# Improving a Nanobody Against a ZAD Domain, Mutant by Mutant

The target is a ZAD domain-containing protein from Braconidae, and the binder is a nanobody; each chain is numbered sequentially from its first residue.

Target sequence: MAMNNDDFSFSELCRLCSLKSNNQMQIFDKEGEQRQLLFKIRSCIPSVITKEDALPKNICQKCVYKLDMFYEFRVSCMTTETVLKNYSESLKHLAQSVNSQGVADR

Starting nanobody: QVKLEESGGGLVQAGGSLRLSCAASGSTFSIFMMGWFRQAPGKEREFVADIFSRSGITYYADSVKGRFTIYRDNYKNTVYLQMNSLKPEDTAVYYCNARTWADLEEYWGQGTQVTVSS

Structure prediction before any mutation:
């Protein structure tokens, strides 16, 4: 036994929830890059993660799923804003048409 | 509020393929996830695949990875399940599922039978 248990345990903790589990996804390997883990974290969580920091570099499957759900919600909110802006513009055009038709009261 | 209509089930020989479809209607804007579950006689309903509505991220049960593909039409609330290399163990009623941001509400289709014969 060359390594002590505490070093092994810390590096195996999930970067996002601090829990230990099997089958964690590595942020900086090929799978983590293909799943865009770092991009999603930066988009949804105010956290700075680098290869050089002293914290774990893996994410458990439950947190990968939650991250994907957070990202979906972020996209949904952006879509909603577009819909509301279009609705607001339609209301402005309706108000302008009503004012023009009521010219006697201007 | 949301209604789901499945189609595409049937009888197919082992090694064959089927494509299931699920069309969502009603208040579909709030749907954030659609997917497929299945239930064989005498067994519990089990997860098959799902897809996030806007990001398109997919998840699969281990038993179907590499054989099944879930995808959606970008401008319709229709999801598809392409099922290849079918096995007798895939025989089940397949149910479409949709989840909305109102987390207390899940919607289910009536199911479509898939029977894989040897």
């Amino acid at each position: 036994m060359a390594m002590n248990n505490d070093d092994f345990s810390f590096s195996e903790l999930c970067r996002l929830c601090s829990l230990k589990s099997n089958n964690q996804m590595q942020i900086f390997d090929k799978e983590g890059e293909q799943r865009q883990l770092l991009f999603k974290i930066r988009s949804c969580i105010p956290s700075v993660i680098t290869k050089e920091d002293a914290l774990p570099k893996n994410i458990c499957q439950k947190c990968v799923y939650k991250l994907d759900m957070f990202y979906e919600f972020r996209v949904s909110c952006m879509t909603t804003e577009t819909v509301l802006k279009n609705y607001s513009e339609s209301l402005k055009h309706l108000a302008q048409s009503v004012n023009s038709q009521g010219v006697a009261d201007r | 509020q949301v209604k789901l209509e499945e189609s595409g089930g049937g009888l197919v020989q082992a090694g064959g393929s089927l494509r299931l479809s699920c069309a969502a209607s009603g208040s579909t804007f709030s749907i954030f996830m659609m997917g497929w579950f299945r239930q064989a006689p005498g067994k519990e309903r089990e997860f098959v695949a799902d897809i996030f509505s806007r990001s398109g991220i997919t998840y699969y049960a281990d038993s179907v990875k590499g054989r099944f593909t879930i995808y959606r039409d970008n401008y319709k609330n229709t999801v598809y399940l392409q099922m290849n290399s079918l096995k007798p163990e895939d025989t089940a009623v397949y149910y479409c599922n949709a989840r909305t941001w109102a987390d207390l509400e899940e919607y289910w289709g009536q199911g479509t039978q898939v029977t894989v014969s040897s």

Both the structures and the effects on binding described here are computed from modelled interfaces, not measured.

## 1. W101→F

The first mutant carries one substitution in CDR3 of the starting design, our first baseline: W101→F. It is predicted to bind more weakly, so the baseline stays. In the baseline, the binder's W101 lies against the target's M69, E72 and F73 and hydrogen-bonds to the target's S76. The mutant has no reliable modelled pose, so its new contacts are unknown. A plausible reason for the drop is that phenylalanine, though aromatic, cannot form the hydrogen bond to S76.

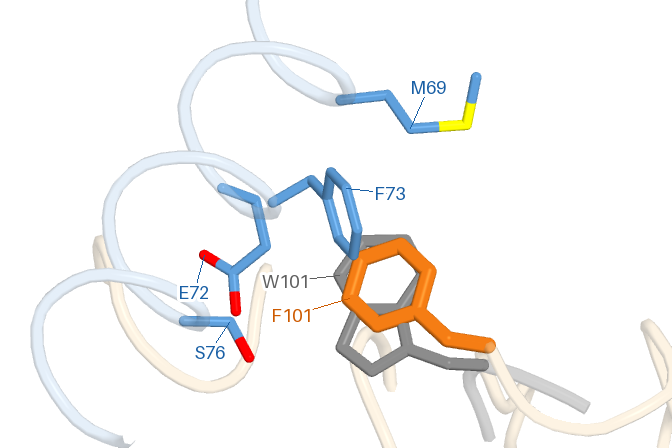
Close-up of W101→F, with the old side chain in gray, the new one in orange and the target's M69, E72, F73 and S76 in blue. In every panel, a dashed line is a polar contact in that particular model; only those that persist from model to model count as bonds in the text.

## 2. R54→Y / W101→S

This mutant pairs a CDR2 substitution, R54→Y, with a CDR3 substitution, W101→S. Computed binding goes down, and the baseline is kept. The binder's R54 contacts the target's E72, V75 and S76, with a backbone hydrogen bond to E72; W101 has the contacts described above. The model does not place the mutant with confidence. Serine is small and lacks an aromatic ring, so lost packing at 101 may contribute, but the pair cannot be separated.

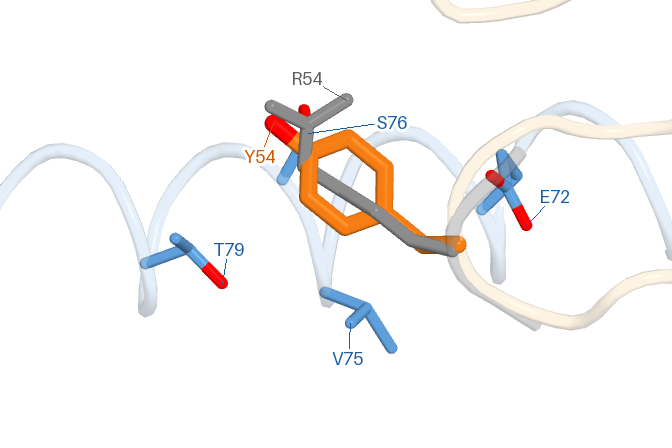
Close-up of R54→Y, with the target's E72, V75, S76 and T79.

## 3. S55→L

Here the substitution is S55→L, in CDR2. It is expected to reduce affinity by a large margin, and the baseline does not change. The binder's S55 sits against the target's Y71 and hydrogen-bonds to the target's E72 through both its backbone and its side chain. No dependable pose is available for the mutant. Leucine's side chain is nonpolar and cannot replace serine's hydrogen bond to E72, which may explain much of the loss.

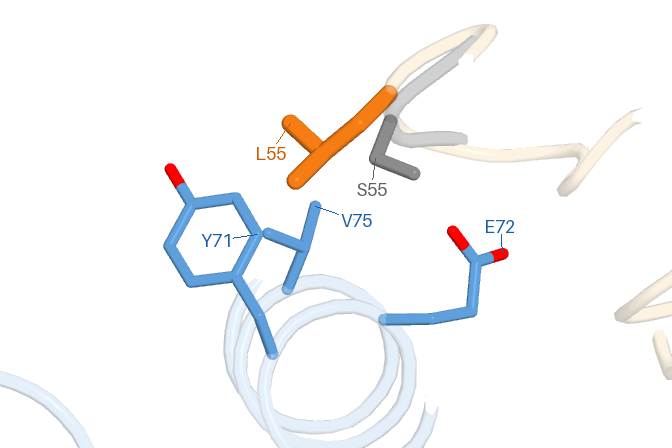
Close-up of S55→L, the mutant laid onto the earlier design's pose, with the target's Y71, E72 and V75.

## 4. F52→K / L104→G

Two substitutions arrive together: F52→K in CDR2 and L104→G in CDR3. The mutant is predicted to bind more tightly and becomes the baseline. The binder's F52 packs against the target's Y65, D68, M69 and E72. K52 keeps D68 and E72 but comes near the like-charged R35 and K40 of the target. Position 104 has no steady target contact before or after. The modelled pose also shifts, giving the binder's D50 a salt bridge with the target's R35. That pairing of opposite charges may help, though neither substitution can be credited alone.

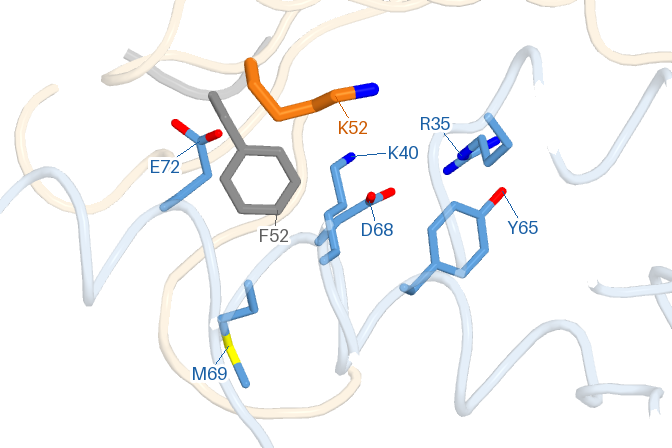
Close-up of F52→K, with the target's R35, K40, Y65, D68, M69 and E72.

## 5. F32→Y

The next mutant makes a single CDR1 substitution, F32→Y. It is expected to hurt binding, so the baseline is retained. The binder's F32 packs on the target's D68 and M69. Y32 keeps both, adds E72, and its side chain hydrogen-bonds to the backbone of the target's Y65. On contacts alone this looks like a gain, so they do not explain the result. One possibility is that the added polar hydroxyl costs more than its new bond returns.

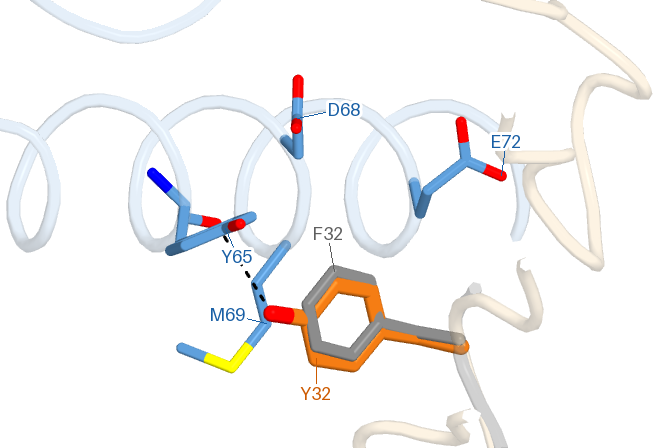
Close-up of F32→Y, with the target's Y65, D68, M69 and E72.

## 6. R99→I / D103→E

Both substitutions fall in CDR3: R99→I and D103→E. The pair is predicted to destabilize the complex, and the earlier design remains the baseline. Locally little changes: residue 99 still packs on the target's Y65, and residue 103 still forms a salt bridge with the target's K66. Elsewhere the pose moves. The binder's K52 gains a salt bridge with the target's E72, while R54 loses its backbone hydrogen bond to the same residue. These mixed changes give no clear reason for the drop.

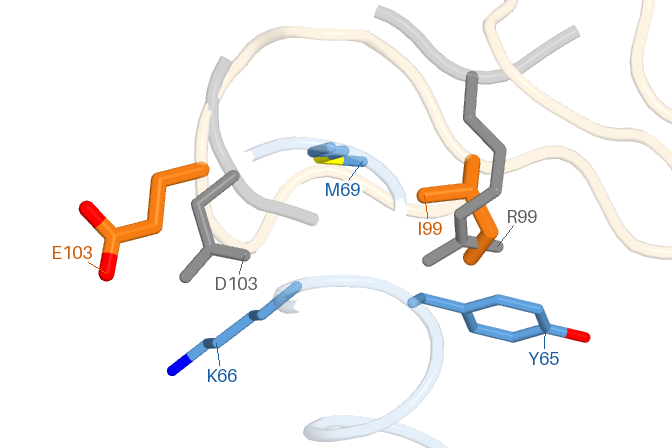
Close-up of R99→I / D103→E, with the target's Y65, K66 and M69.

## 7. I57→V

This mutant tests I57→V, in CDR2. Computed binding goes down, leaving the baseline as it was. In the baseline, the binder's I57 packs on the target's Q36 and Y71. V57 keeps only a marginal contact with Q36 and none with Y71. Valine is slightly smaller than isoleucine, and the lost reach probably matters.

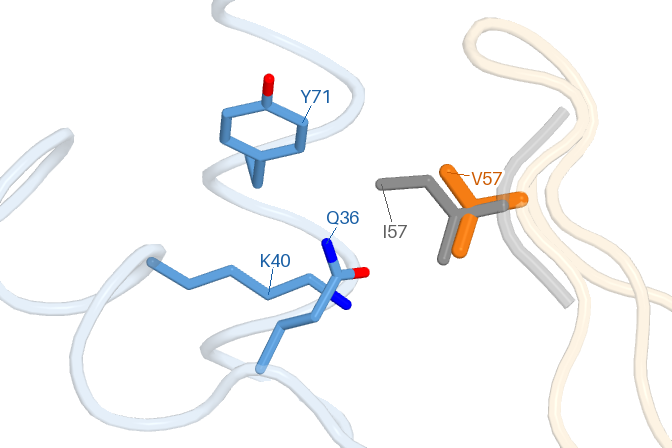
Close-up of I57→V, with the target's Q36, K40 and Y71.

## 8. F32→Y / I57→L

F32→Y in CDR1 now comes with I57→L in CDR2. The mutant is predicted to bind much more weakly and is not carried forward. The binder's F32 packs on the target's D68 and M69, and I57 on the target's Q36 and Y71. No trustworthy pose shows what replaces those contacts. F32→Y already lowers predicted binding by itself, so it may contribute here; the share due to I57→L is unknown.

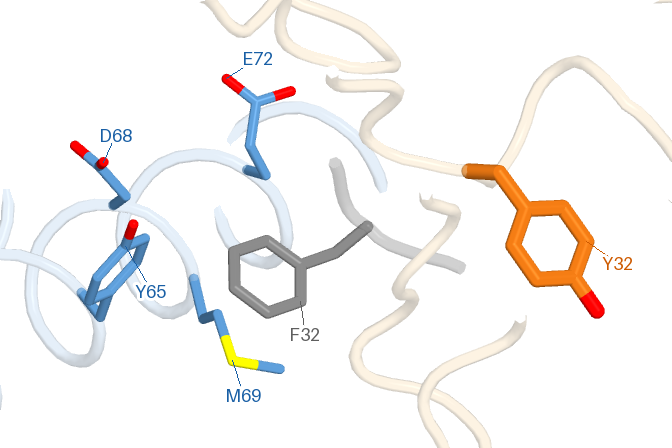
Close-up of F32→Y, with the target's Y65, D68, M69 and E72.

## 9. D50→F / R54→V / I57→V / R99→K

Four substitutions are made at once: D50→F, R54→V and I57→V in CDR2, and R99→K in CDR3. Together they are expected to reduce affinity sharply, and the baseline holds. The binder's D50 forms a salt bridge with the target's R35, although it also lies near the like-charged D68. R54 contacts the target's E72, V75 and S76, I57 its Q36 and Y71, and R99 its Y65. The mutant's pose is uncertain. Phenylalanine has no charge to pair with R35, a likely cost, but the four effects are not isolated.

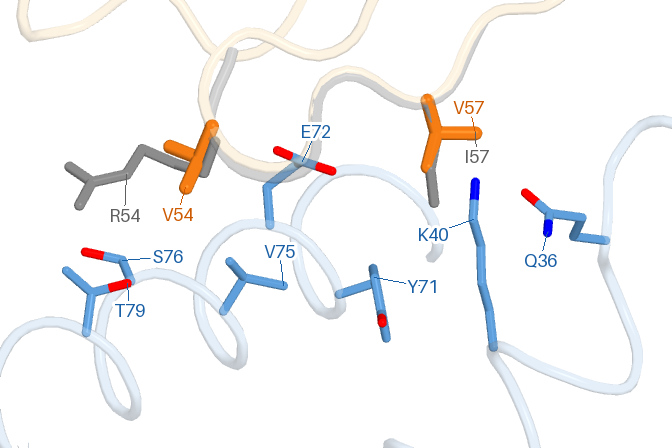
Close-up of R54→V / I57→V, the mutant laid onto the earlier design's pose, with the target's Q36, K40, Y71, E72, V75, S76 and T79.

## 10. I57→V / Y59→R

Two CDR2 positions change in this mutant, through I57→V and Y59→R. Predicted binding falls a long way, so the baseline stands. The binder's Y59 hydrogen-bonds to the target's E31 and packs on the target's Q34 and R35, while I57 rests on Q36 and Y71. The mutant cannot be placed confidently. I57→V is already unfavorable alone; R59 may add repulsion by bringing positive charge toward the target's R35.

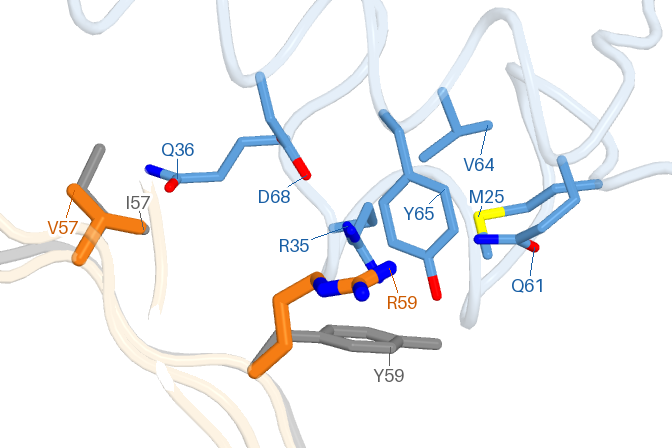
Close-up of Y59→R / I57→V, the mutant laid onto the earlier design's pose, with the target's M25, R35, Q36, Q61, V64, Y65 and D68.

## 11. W101→F

W101→F returns, now on the baseline with K52 and G104. This time it is predicted to stabilize the complex, and the mutant becomes the new baseline. Both the binder's W101 and its replacement F101 pack on the target's M69, E72 and F73. Unlike in the starting design, W101 has no hydrogen bond to the target's S76 here, so phenylalanine gives up no such bond. That may be why the same substitution now fares differently.

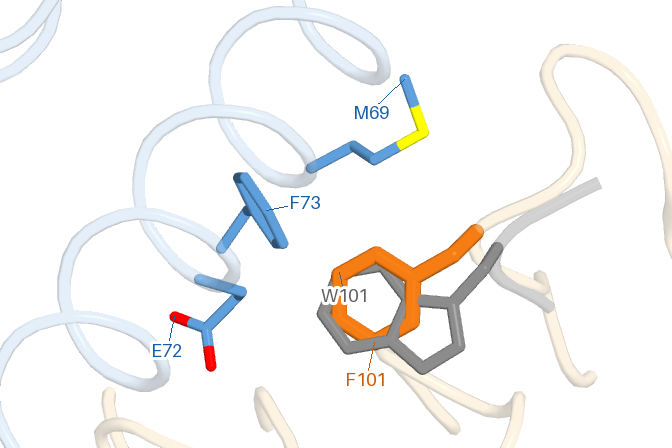
Close-up of W101→F, with the target's M69, E72 and F73.

## 12. F32→L / S55→I / Y59→G / D103→P

This mutant combines F32→L in CDR1, S55→I and Y59→G in CDR2, and D103→P in CDR3. It is expected to hurt binding badly, and the baseline is unchanged. The binder's F32 packs on the target's D68, M69 and E72; S55 hydrogen-bonds to E72; Y59 contacts E31, Q34 and R35; and D103 pairs with K66. The model gives no firm pose for the mutant. The replacements cannot supply the side-chain polar contacts of S55, Y59 and D103, a probable cause, though no single substitution can be blamed.

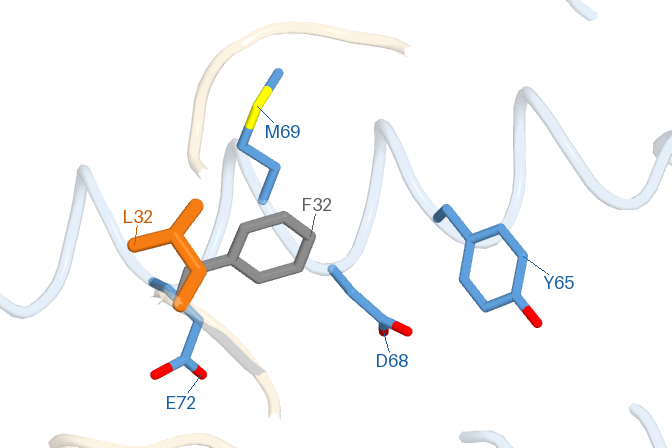
Close-up of F32→L, the mutant laid onto the earlier design's pose, with the target's Y65, D68, M69 and E72.

## 13. Y59→M

Y59→M is a lone CDR2 substitution. The mutant is predicted to bind more weakly, and the baseline is kept. M59 still packs on the target's Q34 and R35, but the hydrogen bond from the binder's Y59 to the target's E31 disappears. The binder's D50 also loses its salt bridge with R35. Methionine has no hydroxyl to bond with E31, which offers a simple partial explanation.

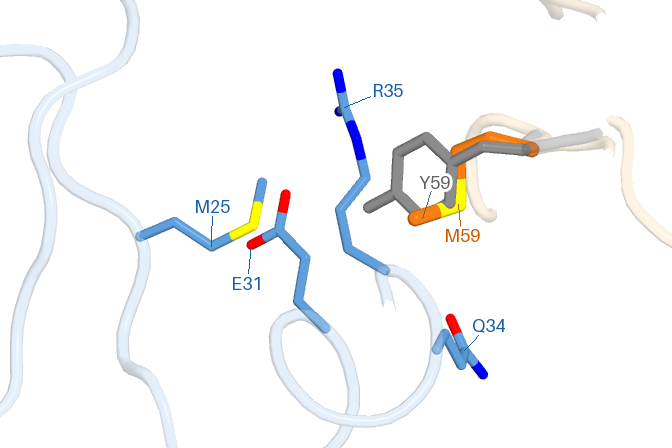
Close-up of Y59→M, with the target's M25, E31, Q34 and R35.

## 14. F32→Y / K52→F

F32→Y in CDR1 is joined by K52→F in CDR2. Computed binding goes down steeply, so neither is carried forward. The binder's F52 packs on the target's Y65, D68, M69 and E72, more than K52 reaches, and leaves no like charge near R35 and K40. Meanwhile Y32 retains only M69, and the shifted pose breaks the salt bridge between the binder's D50 and the target's R35. Losing that charge pair may outweigh the added packing.

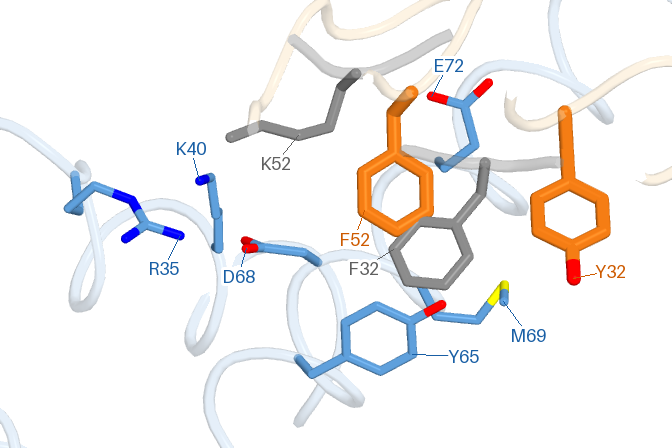
Close-up of K52→F / F32→Y, with the target's R35, K40, Y65, D68, M69 and E72.

## 15. R99→F

One CDR3 substitution, R99→F, defines this mutant. It is expected to reduce affinity strongly, and the baseline remains in place. The binder's R99 packs on the target's Y65; F99 packs on Y65 and K66. The pose shifts, and the binder's M33 loses its contact with the target's D68. More local packing accompanies a worse prediction, so the contacts leave the size of the drop unexplained.

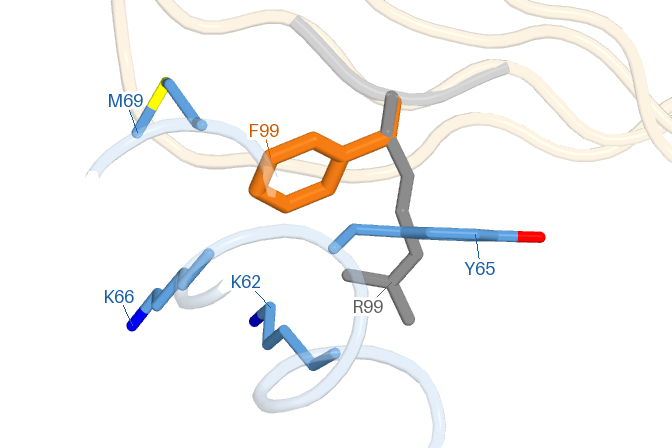
Close-up of R99→F, the old binder laid onto the new pose, with the target's K62, Y65, K66 and M69.

## 16. K52→F / S53→F / R54→Y / E106→D

Three CDR2 substitutions, K52→F, S53→F and R54→Y, join E106→D in CDR3. The combination is expected to enhance affinity and becomes the baseline. The binder's F52 keeps the target's D68 and E72 without K52's like charge near R35 and K40. F53 gains a backbone hydrogen bond to E72, Y54 keeps R54's contacts with E72, V75 and S76, and D106 only grazes Y65. Removing the like charge may help, especially as the D50–R35 salt bridge survives here, but the four contributions remain unseparated.

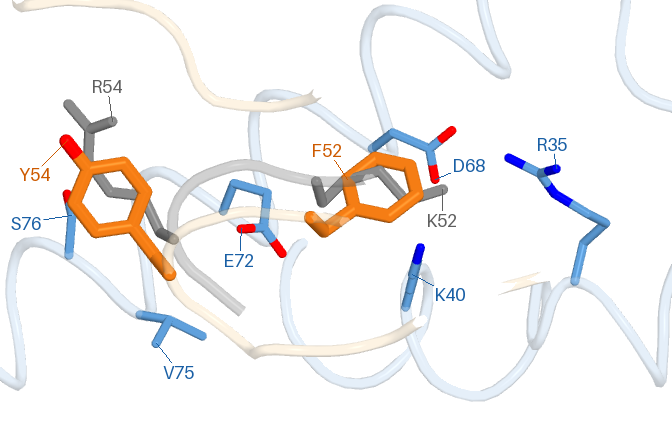
Close-up of R54→Y / K52→F, with the target's R35, K40, D68, E72, V75 and S76.

## The final design

The last baseline is the best design overall, and it is predicted to bind far more tightly than the starting nanobody. Relative to that start it carries S53→F, R54→Y, W101→F, L104→G and E106→D; position 52 is phenylalanine again.

Final nanobody: QVKLEESGGGLVQAGGSLRLSCAASGSTFSIFMMGWFRQAPGKEREFVADIFFYSGITYYADSVKGRFTIYRDNYKNTVYLQMNSLKPEDTAVYYCNARTFADGEDYWGQGTQVTVSS

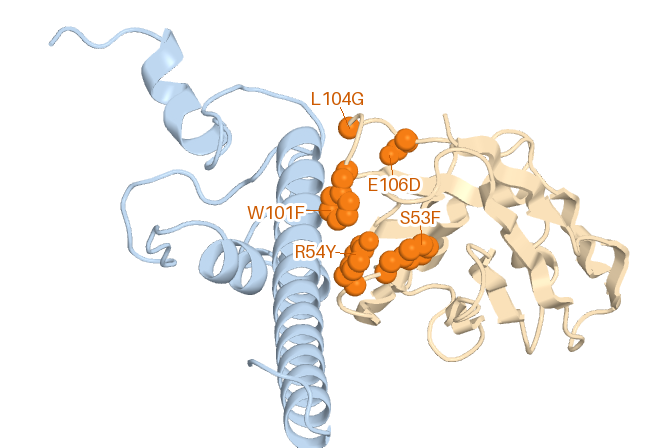
The whole final complex, with the target in pale blue, the binder in pale orange and the side chains that differ from the start as orange spheres.

## What this target wants from a binder

The predictions favor an aromatic surface facing the target's Y65, D68, M69, E72 and F73. At binder position 32, phenylalanine is preferred: tyrosine lowers predicted binding alone, and leucine appears only in a failed combination. At 101, phenylalanine suits the later pose, whereas tryptophan suits the starting one. Position 52 depends on its surroundings, since both lysine and phenylalanine occur in improved combinations. Tyrosine at 54 also belongs to the final combination, but its own effect is unknown.

Around this surface, specific polar contacts appear valuable. The predictions favor a negative charge at 50 to pair with the target's R35, a small hydroxyl side chain at 55 for E72, and tyrosine at 59, which combines packing with hydrogen bonding. An acidic residue at 103 can pair with K66, though its separate value is untested.

Isoleucine at 57 is favored over the smaller valine. Arginine is best kept at 99, even though its contacts do not show why. The main things to avoid are a greasy side chain at 55, positive charge at 59 near R35, and any change that costs the D50–R35 salt bridge. The evidence on charge at 59 comes from a paired mutant, so that warning is tentative.